User: The target is alkylmercury lyase from Micrococcales, an enzyme that cleaves carbon-mercury bonds.

Target sequence: MRIEVLYFEGCPNSAEACQRTEVALAALGWGKVAVHMREMRTAEDTKGTPFAGSPTISVDGRDIFPGANPASDLSCRIYQTPNGVAGLPTVDQLKEALINTGL

Starting minibinder, 84 residues: SNNDEDGPFLTEEMLFQYFSSFLKRNYGIEAKSKEEVAERAYEVLKEMLKSDEPESEKKILVEAFMEFAKKMGKEEMVEYFRNQ

Where does the binder sit?

Reply: The site is mostly target loops, including P12 and N13, D73 to Q80, and V85 to L88, beside helical E16 and R20. The binder meets it with an early loop and helices 1 and 3. All structures and effects here come from computation rather than experiment.

User: What does F9Y do in the binder's loop?

Reply: It is predicted to be neutral. F9 rests against target P12 and N13, while Y9 instead makes a backbone hydrogen bond to N13. The start remains the parent, meaning the best design so far.

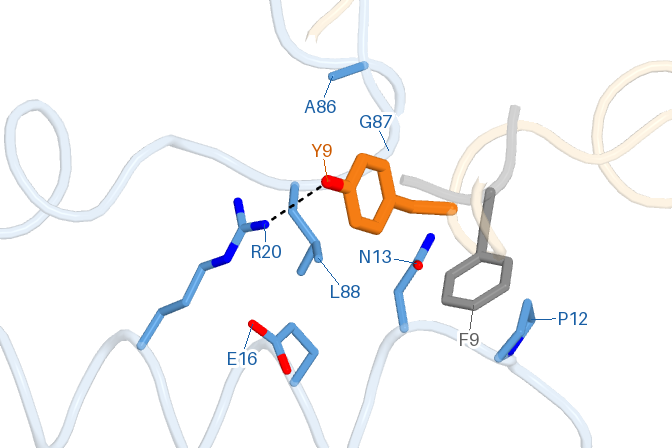
F9Y near target P12 and N13, with the old side chain gray, the new one orange and target residues blue. Throughout, dashed lines are the polar contacts of just the one model drawn; the text counts only contacts that most of the models share.

User: And M14Y, in helix 1?

Reply: This mutant scores level with the parent and is not kept. Tyrosine retains methionine's contacts with target P12 and C76, adds I78 and G87, and hydrogen-bonds to N13 and the S54 and R77 backbones. Binder S21 loses its hydrogen bond to target D73, which may offset those gains.

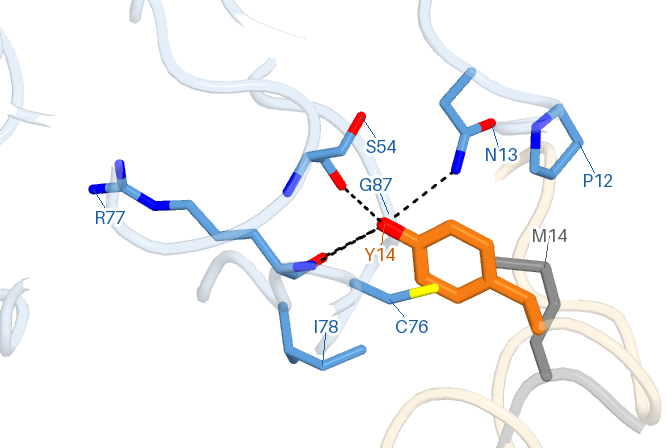
M14Y among target P12, N13, S54, C76 and R77.

User: What about G7D+F9Y, both in the loop?

Reply: The pair is predicted to be strongly beneficial and becomes the parent. Glycine has no stable contact, whereas D7 lies against target A86 and hydrogen-bonds to the G87 backbone, a natural role for a short carboxylate. Y9 now packs against target N13, E16 and L88 and hydrogen-bonds to E16. Since F9Y alone is neutral, the gain appears to need D7, perhaps in cooperation with Y9.

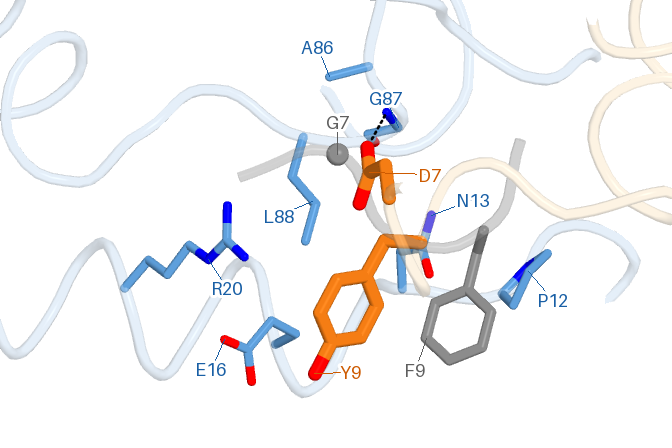
G7D+F9Y with target N13, E16, A86, G87 and L88.

User: How does D7I compare?

Reply: It scores far below the parent. Isoleucine gives up target A86 and G87 and only grazes R20, while binder Y9 loses target E16. A hydrocarbon side chain cannot replace aspartate's hydrogen bond, which probably helps position the loop.

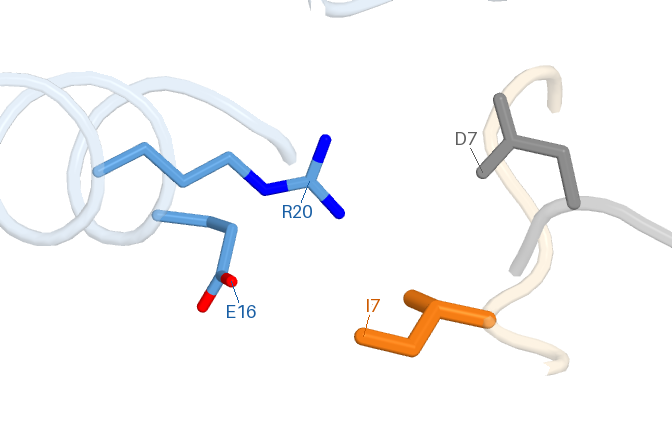
D7I near target E16 and R20, with the old binder overlaid on the new pose.

User: What happens with Y9R+S21Y?

Reply: It is computed to be unfavorable. R9 abandons target N13, E16 and L88 and merely brushes G87. In helix 1, Y21 trades serine's hydrogen bond to target D73 for one to the S72 backbone and packing against A71, D73 and S75. Binder R25 also loses its salt bridge to D73. Either mutation could be responsible.

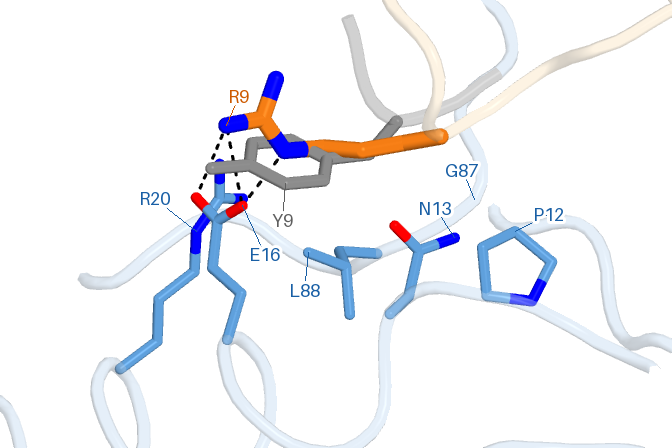
Y9R beside target N13, E16, G87 and L88.

User: And M14W?

Reply: It is predicted to be strongly deleterious. The parent's methionine touches target C76 and G87, but the mutant cannot be placed reliably. The indole may be too bulky, though there are no dependable contacts to confirm that.

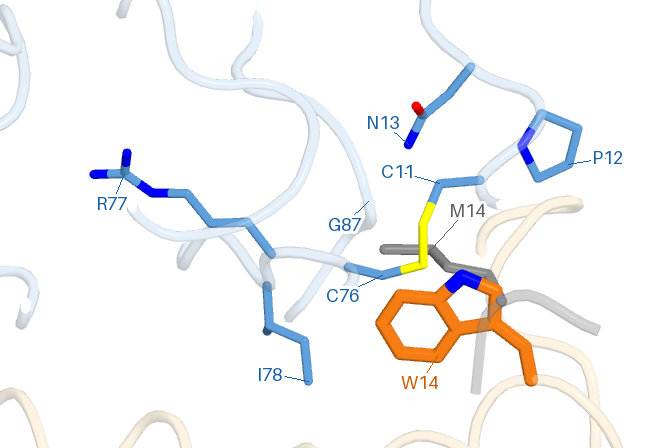
M14W with target P12, C76, I78 and G87.

User: What does Y42F do in helix 2?

Reply: It comes out even in the prediction, so the parent stays. Neither ring makes lasting contact with the target, which plausibly makes the hydroxyl dispensable.

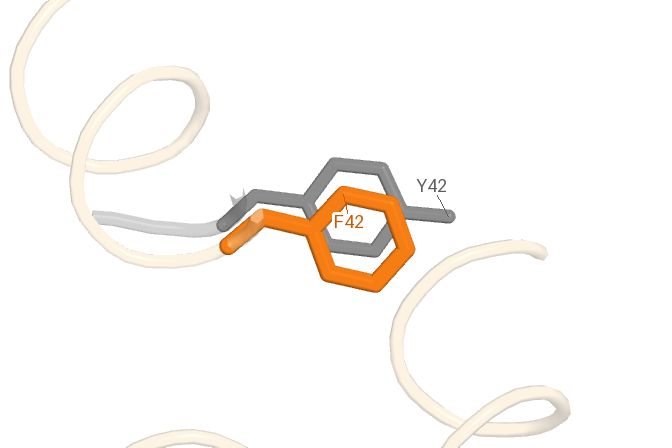
Y42F, with no target residue near enough to draw.

User: How about E63Y, in helix 3?

Reply: This mutant scores below the parent. Tyrosine leans on target V85 just as glutamate does, so the ring gains no new partner. Elsewhere, binder Y9 loses its hydrogen bond to target E16.

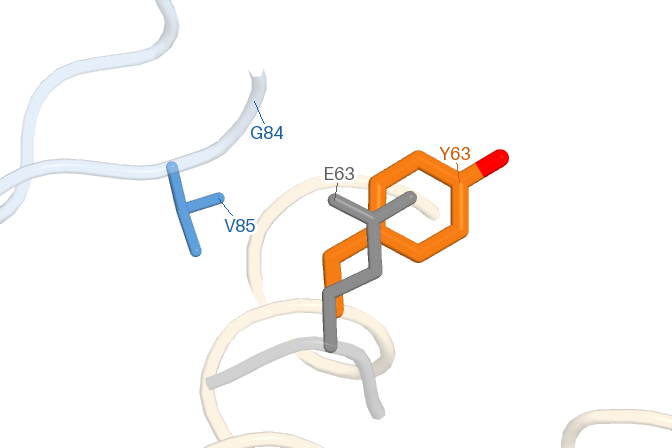
E63Y beside target G84 and V85.

User: And the loop pair D7R+L10I?

Reply: It comes out far behind in the prediction. R7 leaves target A86 and G87 for N83 and a hydrogen bond to the V85 backbone. I10 keeps leucine's contacts with target I78, V85 and A86 but loses G87, and binder Y9 loses its packing against target N13 and E16. The loop seems to be seated differently, though neither mutation is isolated.

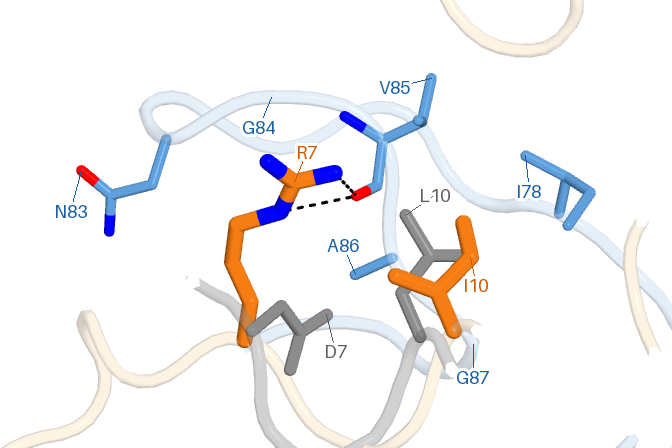
D7R+L10I with target I78, N83, V85, A86 and G87.

User: What does E63W give?

Reply: It is computed to be unfavorable. Tryptophan keeps target V85 and adds G84, while binder M14 loses target G87. Both aromatics fall behind here, suggesting that a flexible polar side chain suits this position better.

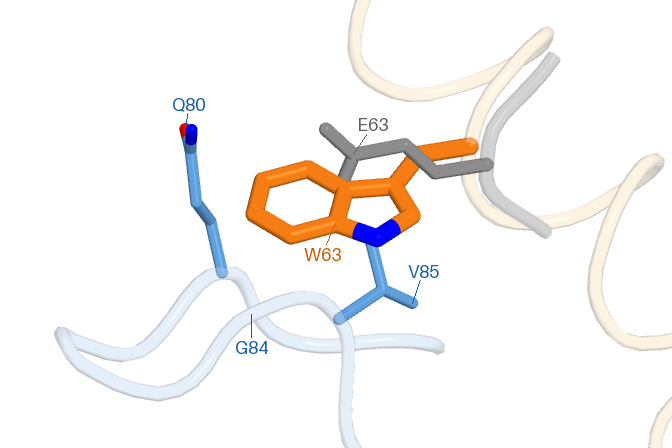
E63W near target Q80, G84 and V85.

User: What about M14F+I60L, in helices 1 and 3?

Reply: The pair scores far below the parent. F14 adds target P12 and I78 to methionine's C76 and G87, and L60 adds target I78 to isoleucine's Q80. These extra contacts do not explain the drop.

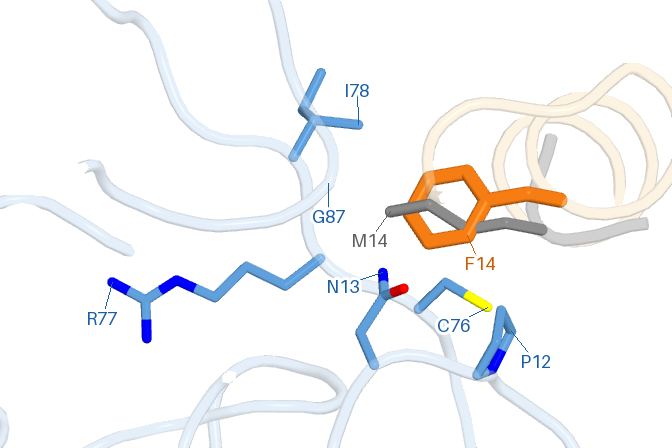
M14F among target P12, C76, I78 and G87.

User: And M14F alone?

Reply: It is predicted to be deleterious, though less so than the pair. F14 touches the same target residues as in the double mutant, so I60L appears to add a cost there. The rigid ring may fit less comfortably than methionine, a penalty that tyrosine's hydrogen bonds could offset in M14Y.

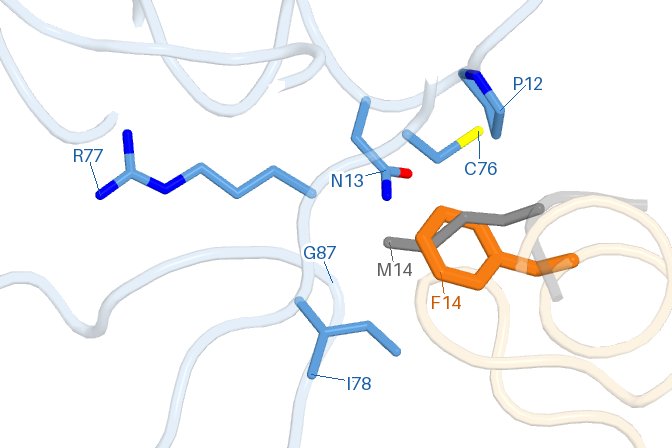
M14F with target P12, N13, C76 and I78.

User: How does I60F fare?

Reply: It comes out ahead in the prediction and joins G7D+F9Y in the parent. Isoleucine touches only target Q80, while phenylalanine also reaches I78 and V85, plausibly covering this hydrophobic patch with its broad ring. Binder Y9 loses its hydrogen bond to target E16, so that bond seems not to be essential.

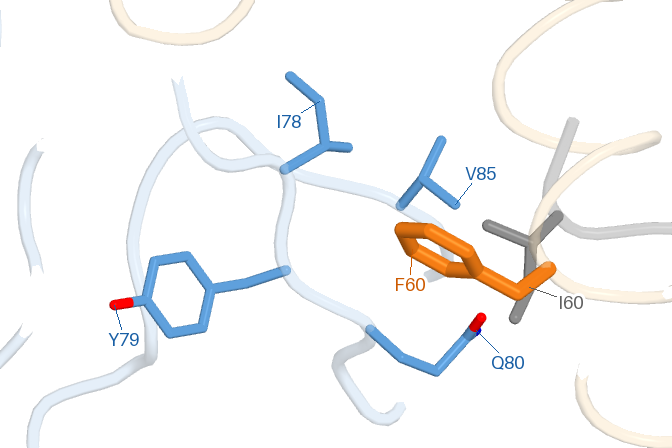
I60F against target I78, Q80 and V85.

User: What about Y9F+M14F?

Reply: It is computed to be strongly unfavorable. F9 keeps tyrosine's contacts with target N13, E16 and L88. F14 retains target P12 and C76 and gains N13, R77 and G87, but loses I78. M14F is unfavorable alone in the previous parent and probably contributes, while the cost of Y9F is unresolved.

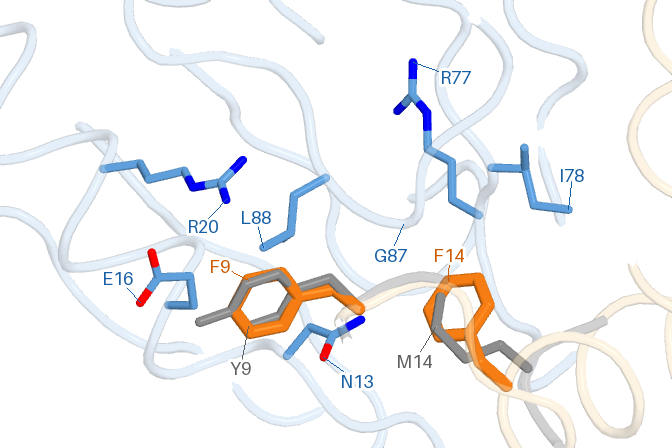
Y9F+M14F with target N13, E16, R77, I78 and L88.

User: And E57R+F60I, both in helix 3?

Reply: This mutant scores far below the parent. E57 has no persistent partner, and R57 only skims target N69. I60 touches target I78, Y79 and Q80 but lacks phenylalanine's V85 contact, and binder L10 loses target I78 and G87. Undoing I60F likely explains part of the loss, and E57R may add to it.

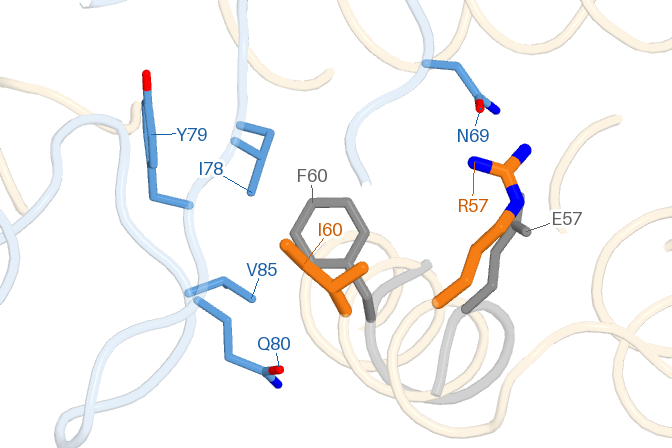
E57R+F60I near target N69, I78, Q80 and V85.

User: What does F60L+E63R do?

Reply: It is predicted to be strongly deleterious. L60 keeps target Q80 but no longer reaches I78 or V85. In this parent E63 hydrogen-bonds to target Q80, whereas R63 makes only glancing contact with V85. Lost packing and the lost bond could both matter.

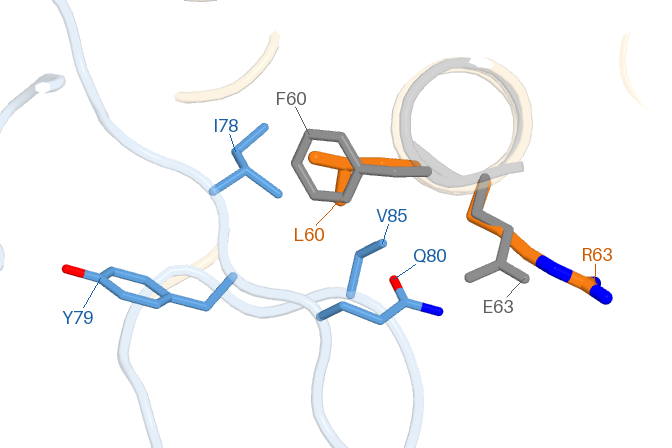
F60L+E63R beside target I78, Q80 and V85.

User: How about Y9H+A64W?

Reply: It comes out far behind in the prediction. In the parent, Y9 lies against target N13, E16 and L88, and A64 in helix 3 just reaches target V85. The mutant's placement is uncertain, so contacts cannot show whether the smaller ring or the added bulk is responsible.

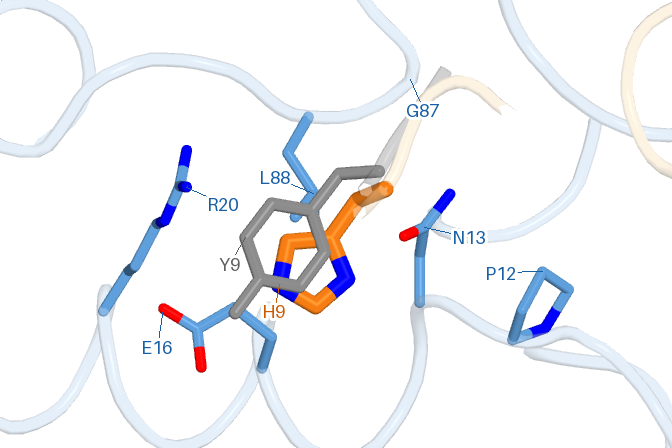
Y9H with target N13, E16 and L88.

User: And D7N?

Reply: It scores below the parent. Here D7 only lightly touches target A86 and G87, and N7 grazes A86 alone. Such faint contacts explain little, but the two side chains are similar in shape, so the negative charge may matter.

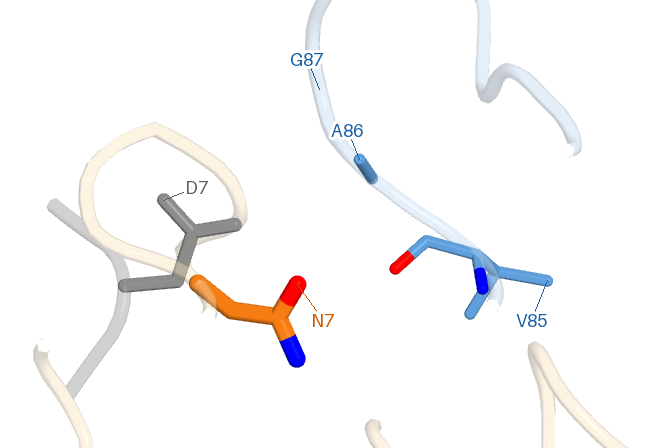
D7N near target V85, A86 and G87.

User: Which design is best overall?

Reply: The one carrying G7D+F9Y+I60F, which scores far above the start and has a confidently predicted interface.

Its sequence: SNNDEDDPYLTEEMLFQYFSSFLKRNYGIEAKSKEEVAERAYEVLKEMLKSDEPESEKKFLVEAFMEFAKKMGKEEMVEYFRNQ

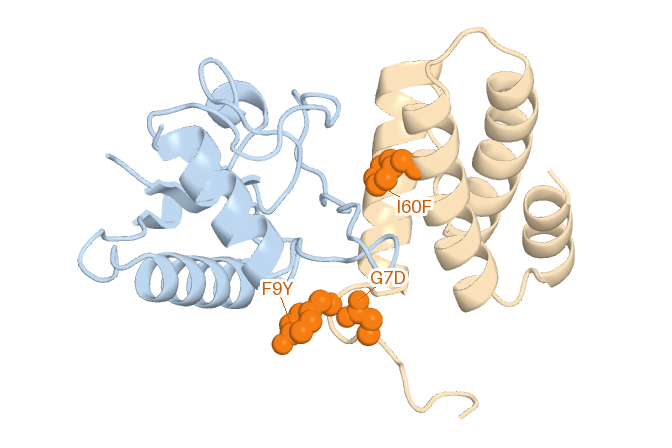
The whole complex, with the target pale blue, the binder pale orange and the side chains changed by G7D+F9Y+I60F as orange spheres.

User: What does this target want from a binder?

Reply: In the binder's loop, the predictions favor aspartate at 7 near target A86 and G87, together with Y9 against target N13, E16 and L88. They favor hydrophobic side chains around target I78, supplied by binder L10, L15, Y18, a flexible M14 and an aromatic F60 that also reaches target V85. Polar contacts complete the modelled interface, with binder S21 and R25 engaging target D73, and binder E63 engaging target Q80.

They disfavor isoleucine or asparagine at binder position 7, phenylalanine or tryptophan at 14, smaller aliphatic side chains at 60, and large aromatics at 63. Extra contacts alone are a poor guide to predicted binding at this site.